# Side-chain substitutions in a minibinder against the UPF0102 protein HKL90_10970

## The starting design and its site

The starting design was a helical minibinder of 79 residues, set against the bacterial UPF0102 protein HKL90_10970. All structures and binding changes described here were computed, not measured.

Target sequence: MRRASPHLRAGRGTPEGGRVSERAETGRRAEDLAAAFLAAKGFEIVERNFRAKAGEIDVVARDGDEMVFVEVRARSGRGYGGAAASVDAGKRRRVIRAARVWLAARGWEGPCRFDVVAFDAGRLEHIPAAFTADA

Starting binder sequence: MSKKEKELERLKKKFAKVLKKYLSPKVKKQLEIIFNEALEEKEPGLFDAILEIVEENYGNEELKKELEKIFKEAYKVMQ

Predicted starting complex, target first:
């Protein structure tokens, strides 16, 4: 006597409202896959969706003794570069600012880096050290 | 459940069984998330991500060969 699980899996977008909801679900899906990918490589997932006034970090992970701040990018609708393209300067600045807040709040004083995990056309690419705090 | 859906479930179980022979439960679980998503969304490019992880981090040719056989079957079902 098992009930069927409730299933709102239809994912496929409707006009206006469905478009917004589908984009949020697509981003969550990409982040879940990025976390699984990194964890399968042996990274420790420390924290997800860290938010500060200055910016956000999609995934905070640990690669051995290095703290890794990960930006997750999903299939481009913008028409330039695709998901693996460089993170624009404004976004990089916000991620870097959020990382500084995170480091102060959690007290990490070891080395750190910024990675990108990109999903494009059903492919996943992990770009270690995609950008630096100096850039 | 459709015939195709039953085949996909069989492949998920076969994948899990192969991983259990070689990998820790934690790594197995994470690879299953990727594989199940690849099947459900028909994104076989994610199989390359799985092979990359295995090749770079776990260095096991027999595991790689068994996974490649499963991915071949999956390509046929996903068409």
């Amino acid at each position: 006597m098992r009930r069927a699980s409730p299933h709102l899996r239809a994912g496929r977008g409707t006009p206006e409202g469905g478009r917004v909801s589908e984009r949020a679900e697509t981003g969550r899906r990409a982040e879940d896959l990025a976390a699984a990918f990194l964890a399968a490589k042996g990274f420790e997932i420390v924290e997800r969706n860290f938010r500060a006034k200055a910016g956000e970090i999609d995934v905070v992970a640990r690669d051995g003794d290095e703290m890794v701040f990960v930006e997750v990018r999903a299939r481009s609708g913008r028409g330039y570069g695709g998901a693996a393209a460089s993170v624009d300067a404004g976004k990089r600045r916000r991620v870097i600012r959020a990382a500084r807040v995170w480091l102060a709040a959690r007290g990490w004083e070891g080395p750190c880096r910024f990675d990108v995990v990109a999903f494009d056309a059903g492919r996943l690419e992990h770009i270690p050290a995609a950008f630096t705090a100096d850039a | 459940m459709s015939k195709k859906e039953k085949e996909l479930e069989r492949l998920k179980k076969k994948f899990a069984k192969v991983l259990k022979k070689y990998l820790s439960p934690k790594v197995k679980k994470q690879l299953e998330i990727i594989f199940n998503e690849a099947l459900e969304e028909k994104e076989p490019g994610l199989f390359d991500a799985i092979l990359e992880i295995v090749e770079e981090n776990y260095g096991n040719e027999e595991l790689k060969k068994e996974l490649e056989k499963i991915f071949k079957e999956a390509y046929k079902v996903m068409q």

The binder's second and third helices lay against the target helix running from R29 to K41. Binder Q30, L31, I33, I34 and I53 covered a largely nonpolar face formed by target A36, F37, A39 and A40. At one end, binder E37 and E43 paired with target R29; at the other, binder N57 and Y58 met target K41 and A40. Binder L46 and D48 reached a neighboring loop and strand at target G122 and R123.

## The target helix and its two ends

The first mutant, E43N, altered a binder loop residue that formed a salt bridge with target R29 and lay against target G122. With this substitution, the complex was predicted to be less stable. The asparagine stayed against G122 and hydrogen-bonded to its backbone, while binder L46 picked up target L33. These gains may not have made up for the lost charge pair in this sequence, and the starting design remained the parent.

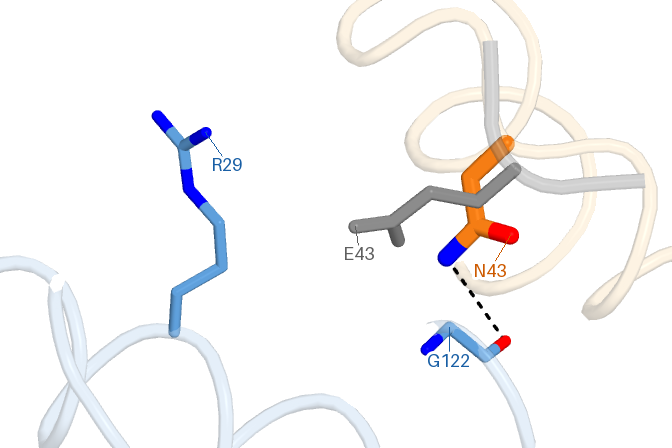
E43N beside target R29 and G122, with the old side chain in gray, the new one in orange and target residues in blue. These views use one predicted model apiece and draw its polar contacts as dashes; some don't hold up in repeat predictions, and the text doesn't count them.

Q30A+E37F changed a glutamine resting on target A36, A39 and A40, and a glutamate that touched target L33 and paired with R29. Modeled together, the substitutions appeared to enhance binding, and both entered the parent sequence. Binder A30 kept the same alanine neighbors, while binder F37 lay against target R29, L33 and F119. Binder E40 and E41 took over the pairing with R29 as E43 turned to F119; binder D48 lost target R123, and A49 lost target F37. A closer fit over the alanines and better burial of nonpolar surface were both plausible, but neither substitution was tested alone.

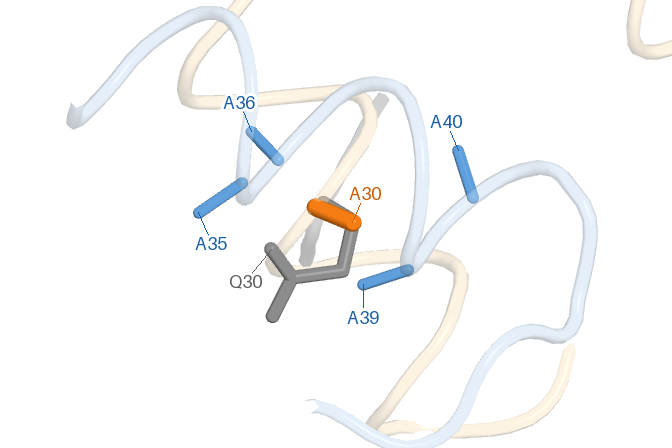
Q30A with target A35, A36, A39 and A40.

Y58W replaced a tyrosine that hydrogen-bonded to the backbone of target A40. When it was introduced into the parent sequence, predicted binding was greatly weakened. The tryptophan only grazed A40, and binder L46 slipped off target L33. Losing the hydroxyl's bond may have mattered in this particular parent, although the contacts did not fully explain so large a drop.

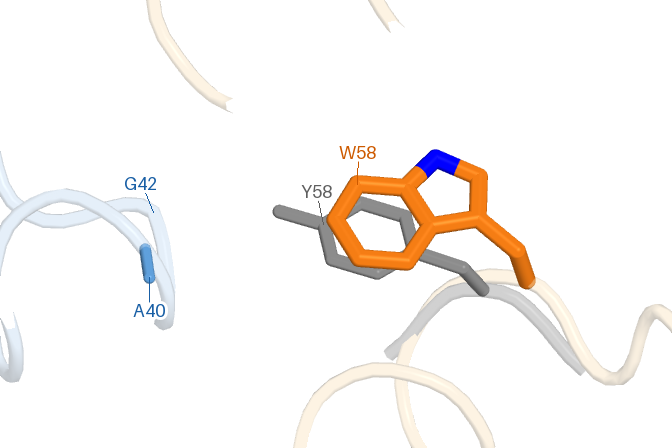
Y58W with target A40 and G42.

F37Y added a hydroxyl to the binder ring lying on target R29, L33 and F119. This form was predicted to grip the target about as tightly, and was not retained. The tyrosine kept the same partners, though binder L46 lost target L33. The hydroxyl apparently found room but nothing useful to do.

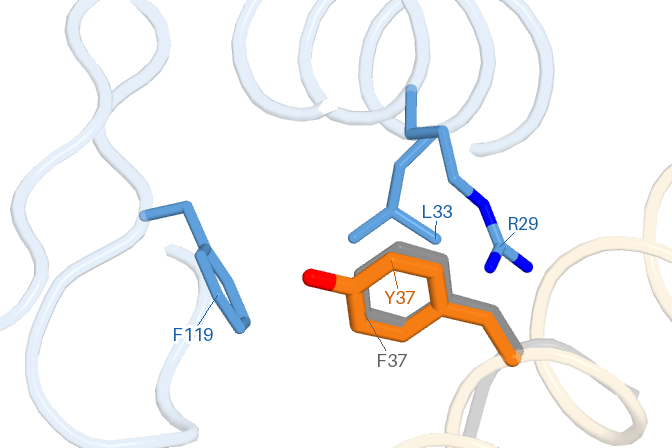
F37Y with target R29, L33 and F119.

I34V+E40I altered an isoleucine seated on target L33, A36 and F37, and a glutamate paired with target R29. Computed binding was diminished, and the mutant was set aside. The shorter valine no longer reached target F37, and binder I40 made no lasting contact. Poorer packing in the middle of the interface was a likely cause, though the two effects were not separated.

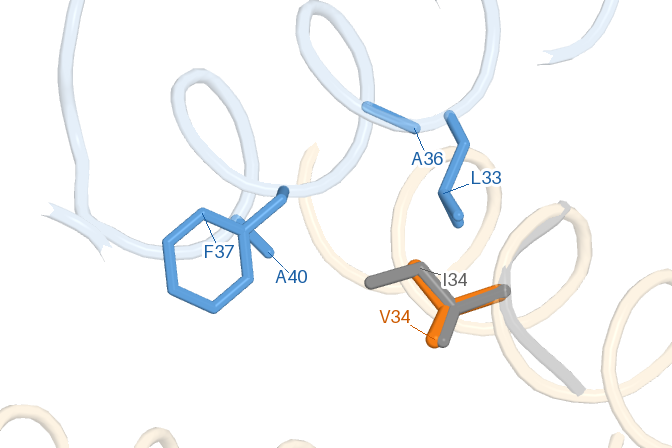
I34V with target L33, A36, F37 and A40.

I33W enlarged a binder residue that touched only target A36. Predicted binding held steady, and the parent was unchanged. The tryptophan spread onto target D32 and L33, but binder A30 lost target A36 and binder E40 lost its salt bridge. The added surface may simply have offset these losses.

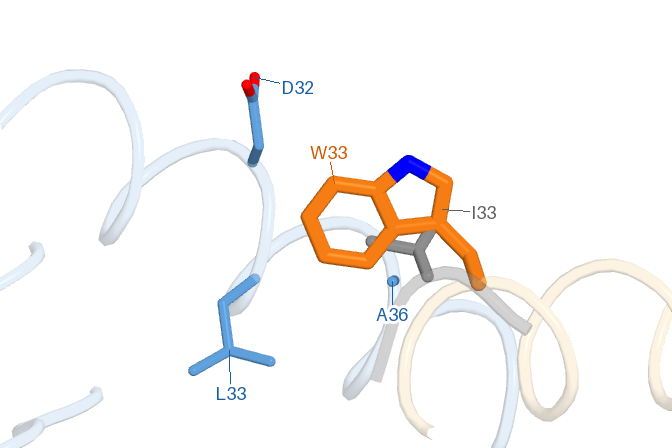
I33W with target D32, L33 and A36.

## Around target R29 and F119

E41S+E43I removed two binder glutamates, the first paired with target R29 and the second resting on target F119. The complex was expected to be about as stable as before, and the pair was not kept. The serine scarcely reached R29, binder E40 also let go of it, and the isoleucine lay on target F119 and G122. Position 43 had already given up its salt bridge in this parent, which may explain why its charge now seemed dispensable.

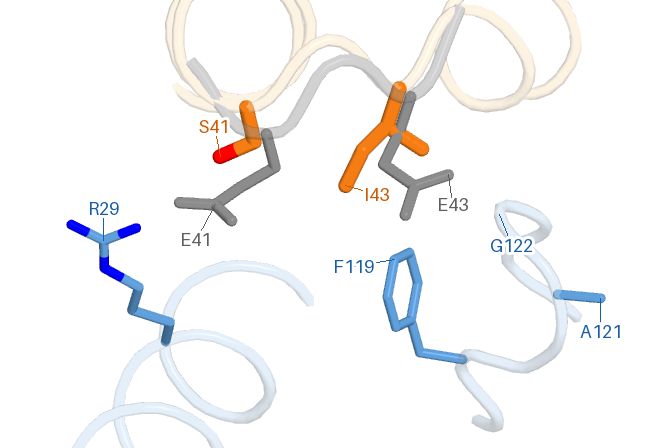
E41S+E43I with target R29, F119, A121 and G122.

L46V shortened a binder leucine that lay among target L33, F119 and L124. In the model it appeared to leave binding unaffected, and leucine was retained. The valine kept F119 and made a backbone hydrogen bond with target G122, while binder A49 moved against L124. A small readjustment probably compensated for the reduced reach.

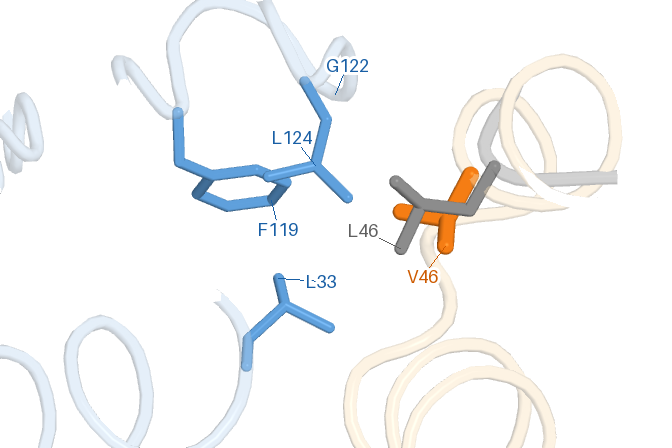
L46V with target L33, F119, G122 and L124.

E40K reversed the charge of a binder residue paired with target R29. Introduced into the parent sequence, it left predicted binding essentially unchanged and was not adopted. The lysine sat near the arginine despite their like charges. This salt bridge thus seemed to be worth little, perhaps because long, exposed side chains can move and are screened by water.

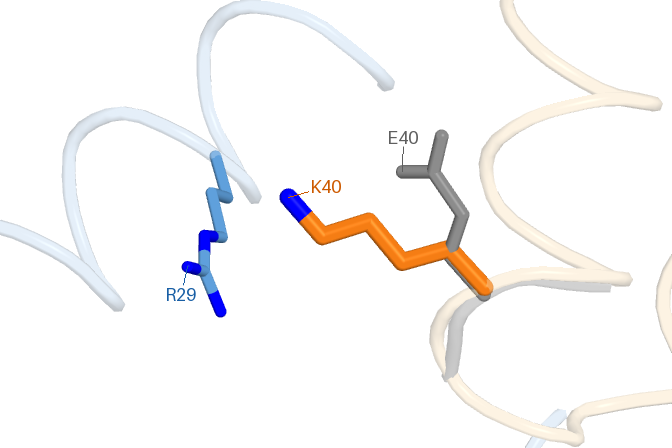
E40K with target R29.

N36D placed a negative charge at a binder position with no persistent target contact. This form was predicted to hold the target about as tightly, and the parent stood. The aspartate likewise found no partner, the likely reason for its indifference, although binder E43 and L46 both lost target F119.

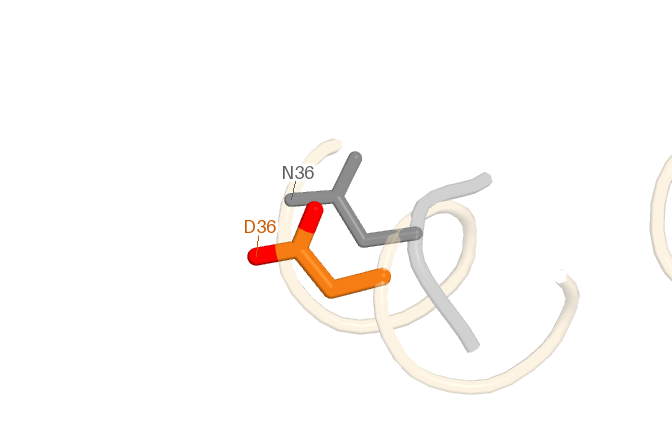
N36D, with no target residue near enough to be drawn.

E41Q neutralized the other binder glutamate paired with target R29. Modeled binding was preserved, and the substitution was not carried forward. The glutamine hardly touched R29, and the salt bridge from binder E40 disappeared too, again suggesting that this parent depended little on charge pairing there.

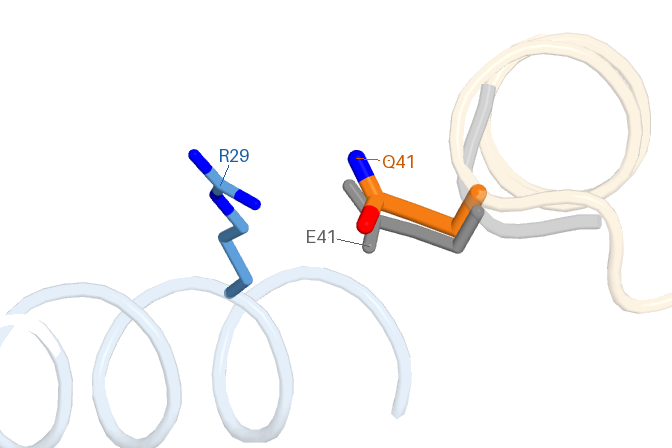
E41Q with target R29.

## The third helix and the target strand

A49N lengthened a binder residue that had no stable target contact in the parent. Predicted binding improved, and the substitution joined the parent sequence. The asparagine hydrogen-bonded to target R123 and to the backbone of target L124, against which it also packed. Binder G45 gained a backbone hydrogen bond to R123, D48 regained its salt bridge with it, and distant binder K26 bonded to the backbone of target F43. A short amide suits the exposed backbone of a strand, and here it probably anchored a wider polar network.

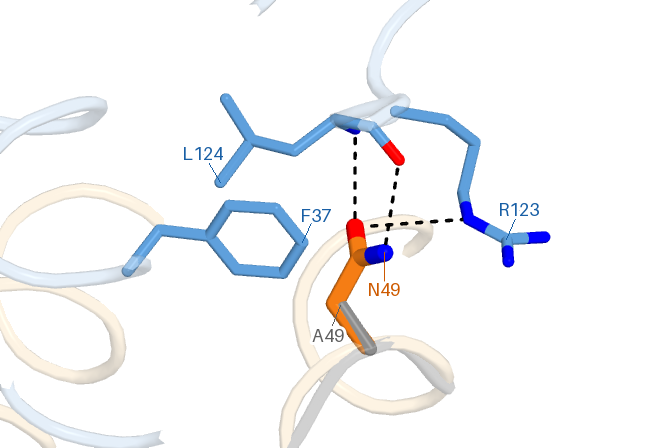
A49N with target F37, R123 and L124.

N57E put an acid where the binder's asparagine rested on target K41. With it, the complex was predicted to be as stable as before, so asparagine stayed. The glutamate lay against the lysine without forming a salt bridge; mere proximity of opposite charges evidently added little.

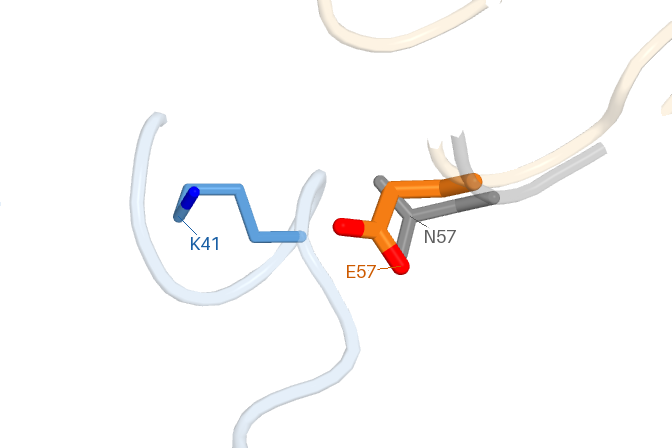
N57E with target K41.

## The nonpolar face of the target helix

F37V removed the binder ring that covered target R29, L33 and F119. As modeled, it appeared to leave binding unaffected, and was not kept. The valine held R29 and L33 but not F119; binder E41 settled against R29, and G45 lost its bond to target R123. An aromatic ring therefore seemed unnecessary in this parent.

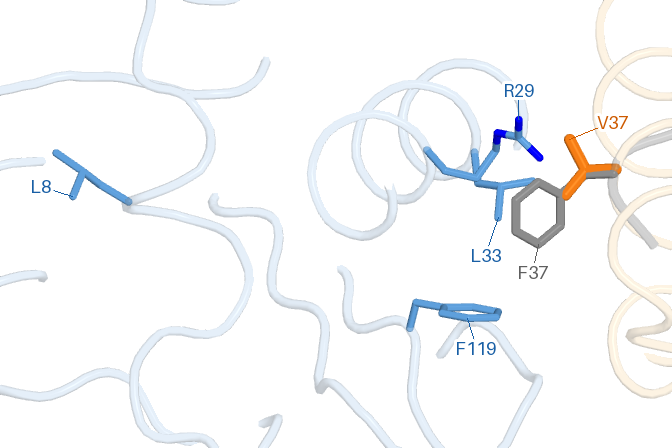
F37V with target L8, R29, L33 and F119.

I34Y+F37M changed both the isoleucine on target L33, A36 and F37 and the phenylalanine on target R29, L33 and F119. When the pair was introduced, predicted binding was weakened, and the parent was retained. The tyrosine extended to target L124, while the methionine touched target D32 and L33. Binder L46 gained target R123 and N49 gained target F37, but binder A30 and I33 left target A36, and K26 lost its hydrogen bond. The bulky tyrosine may have pried the helices apart, although the methionine could have contributed.

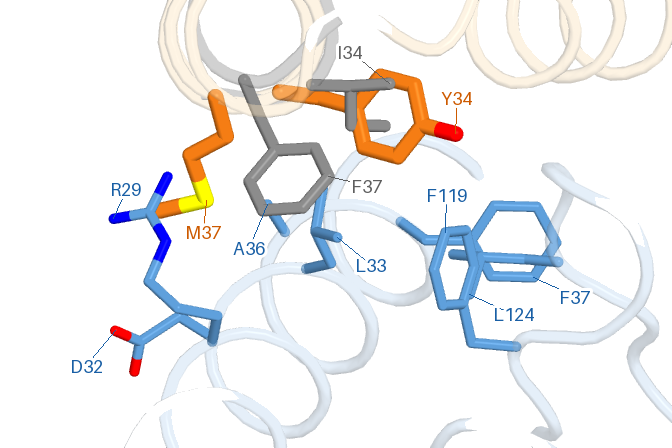
I34Y+F37M with target R29, D32, L33, A36, F37, F119 and L124.

F37I+Y58W combined replacement of the same phenylalanine with that of the tyrosine bonded to the backbone of target A40. This form was predicted to grip about as tightly as the parent, which it did not displace. The isoleucine kept target R29 and L33, and the tryptophan had no lasting contact. Binder E41 met R29 and N49 met target F37, while G45 lost target R123. The contacts did not explain why Y58W, so costly earlier, was tolerated; either N49 or I37 may have cushioned it.

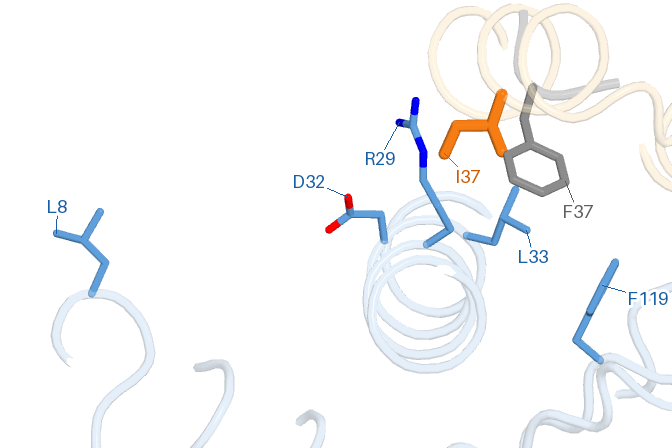
F37I with target L8, R29, D32, L33 and F119.

A30I enlarged the binder alanine facing target A36, A39 and A40. Computed binding was sharply diminished, and the mutant was discarded. The isoleucine touched the same alanines, but binder L31 lost target A40, I34 lost target F37, and K26 lost the backbone of target F43. On so flat a surface, a rigid, branched side chain probably acted as a wedge.

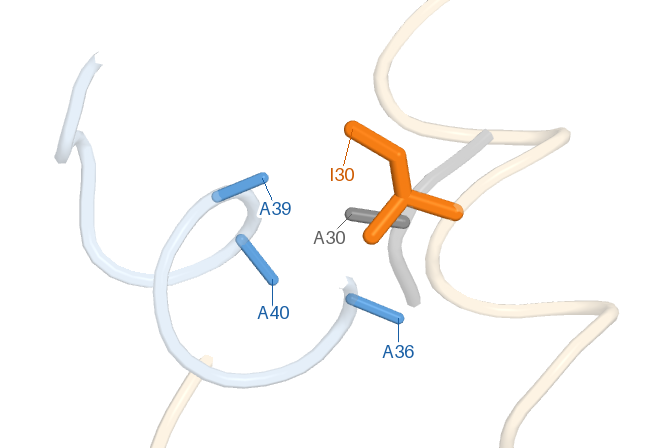
A30I with target A36, A39 and A40.

## What the target asks of a binder

The best design was Q30A+E37F+A49N. It was predicted to bind far better than the starting design, and its interface was modeled with confidence.

Final binder sequence: MSKKEKELERLKKKFAKVLKKYLSPKVKKALEIIFNFALEEKEPGLFDNILEIVEENYGNEELKKELEKIFKEAYKVMQ

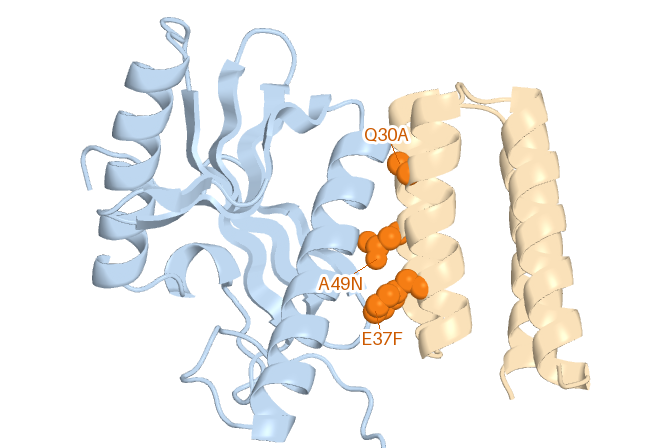
The final complex, with the target in pale blue, the binder in pale orange and the side chains that differ from the start as orange spheres.

The predictions favored close, nonpolar packing on the target helix, carried by binder A30, L31, I33, I34 and I53. Position 30 was best served by alanine and position 34 by isoleucine, although the smaller and larger replacements at 34 were tested only in pairs. Binder position 37 accepted aromatic or branched aliphatic side chains over target R29 and L33, and positions 33 and 46 also allowed some change in size.

Among polar contacts, the predictions favored asparagine at binder position 49, bonded to target R123 and the backbone of L124, with binder G45, D48 and E52 also engaging R123 in the final model. Tyrosine remained the safer choice at position 58, though its importance depended on the surrounding sequence. Salt bridges to target R29 mattered little once Q30A+E37F was present, and an acid beside target K41 brought no predicted gain. The changes to avoid were branched bulk against the target's alanines and, more tentatively, resizing binder I34 or giving up the hydrogen bond from Y58.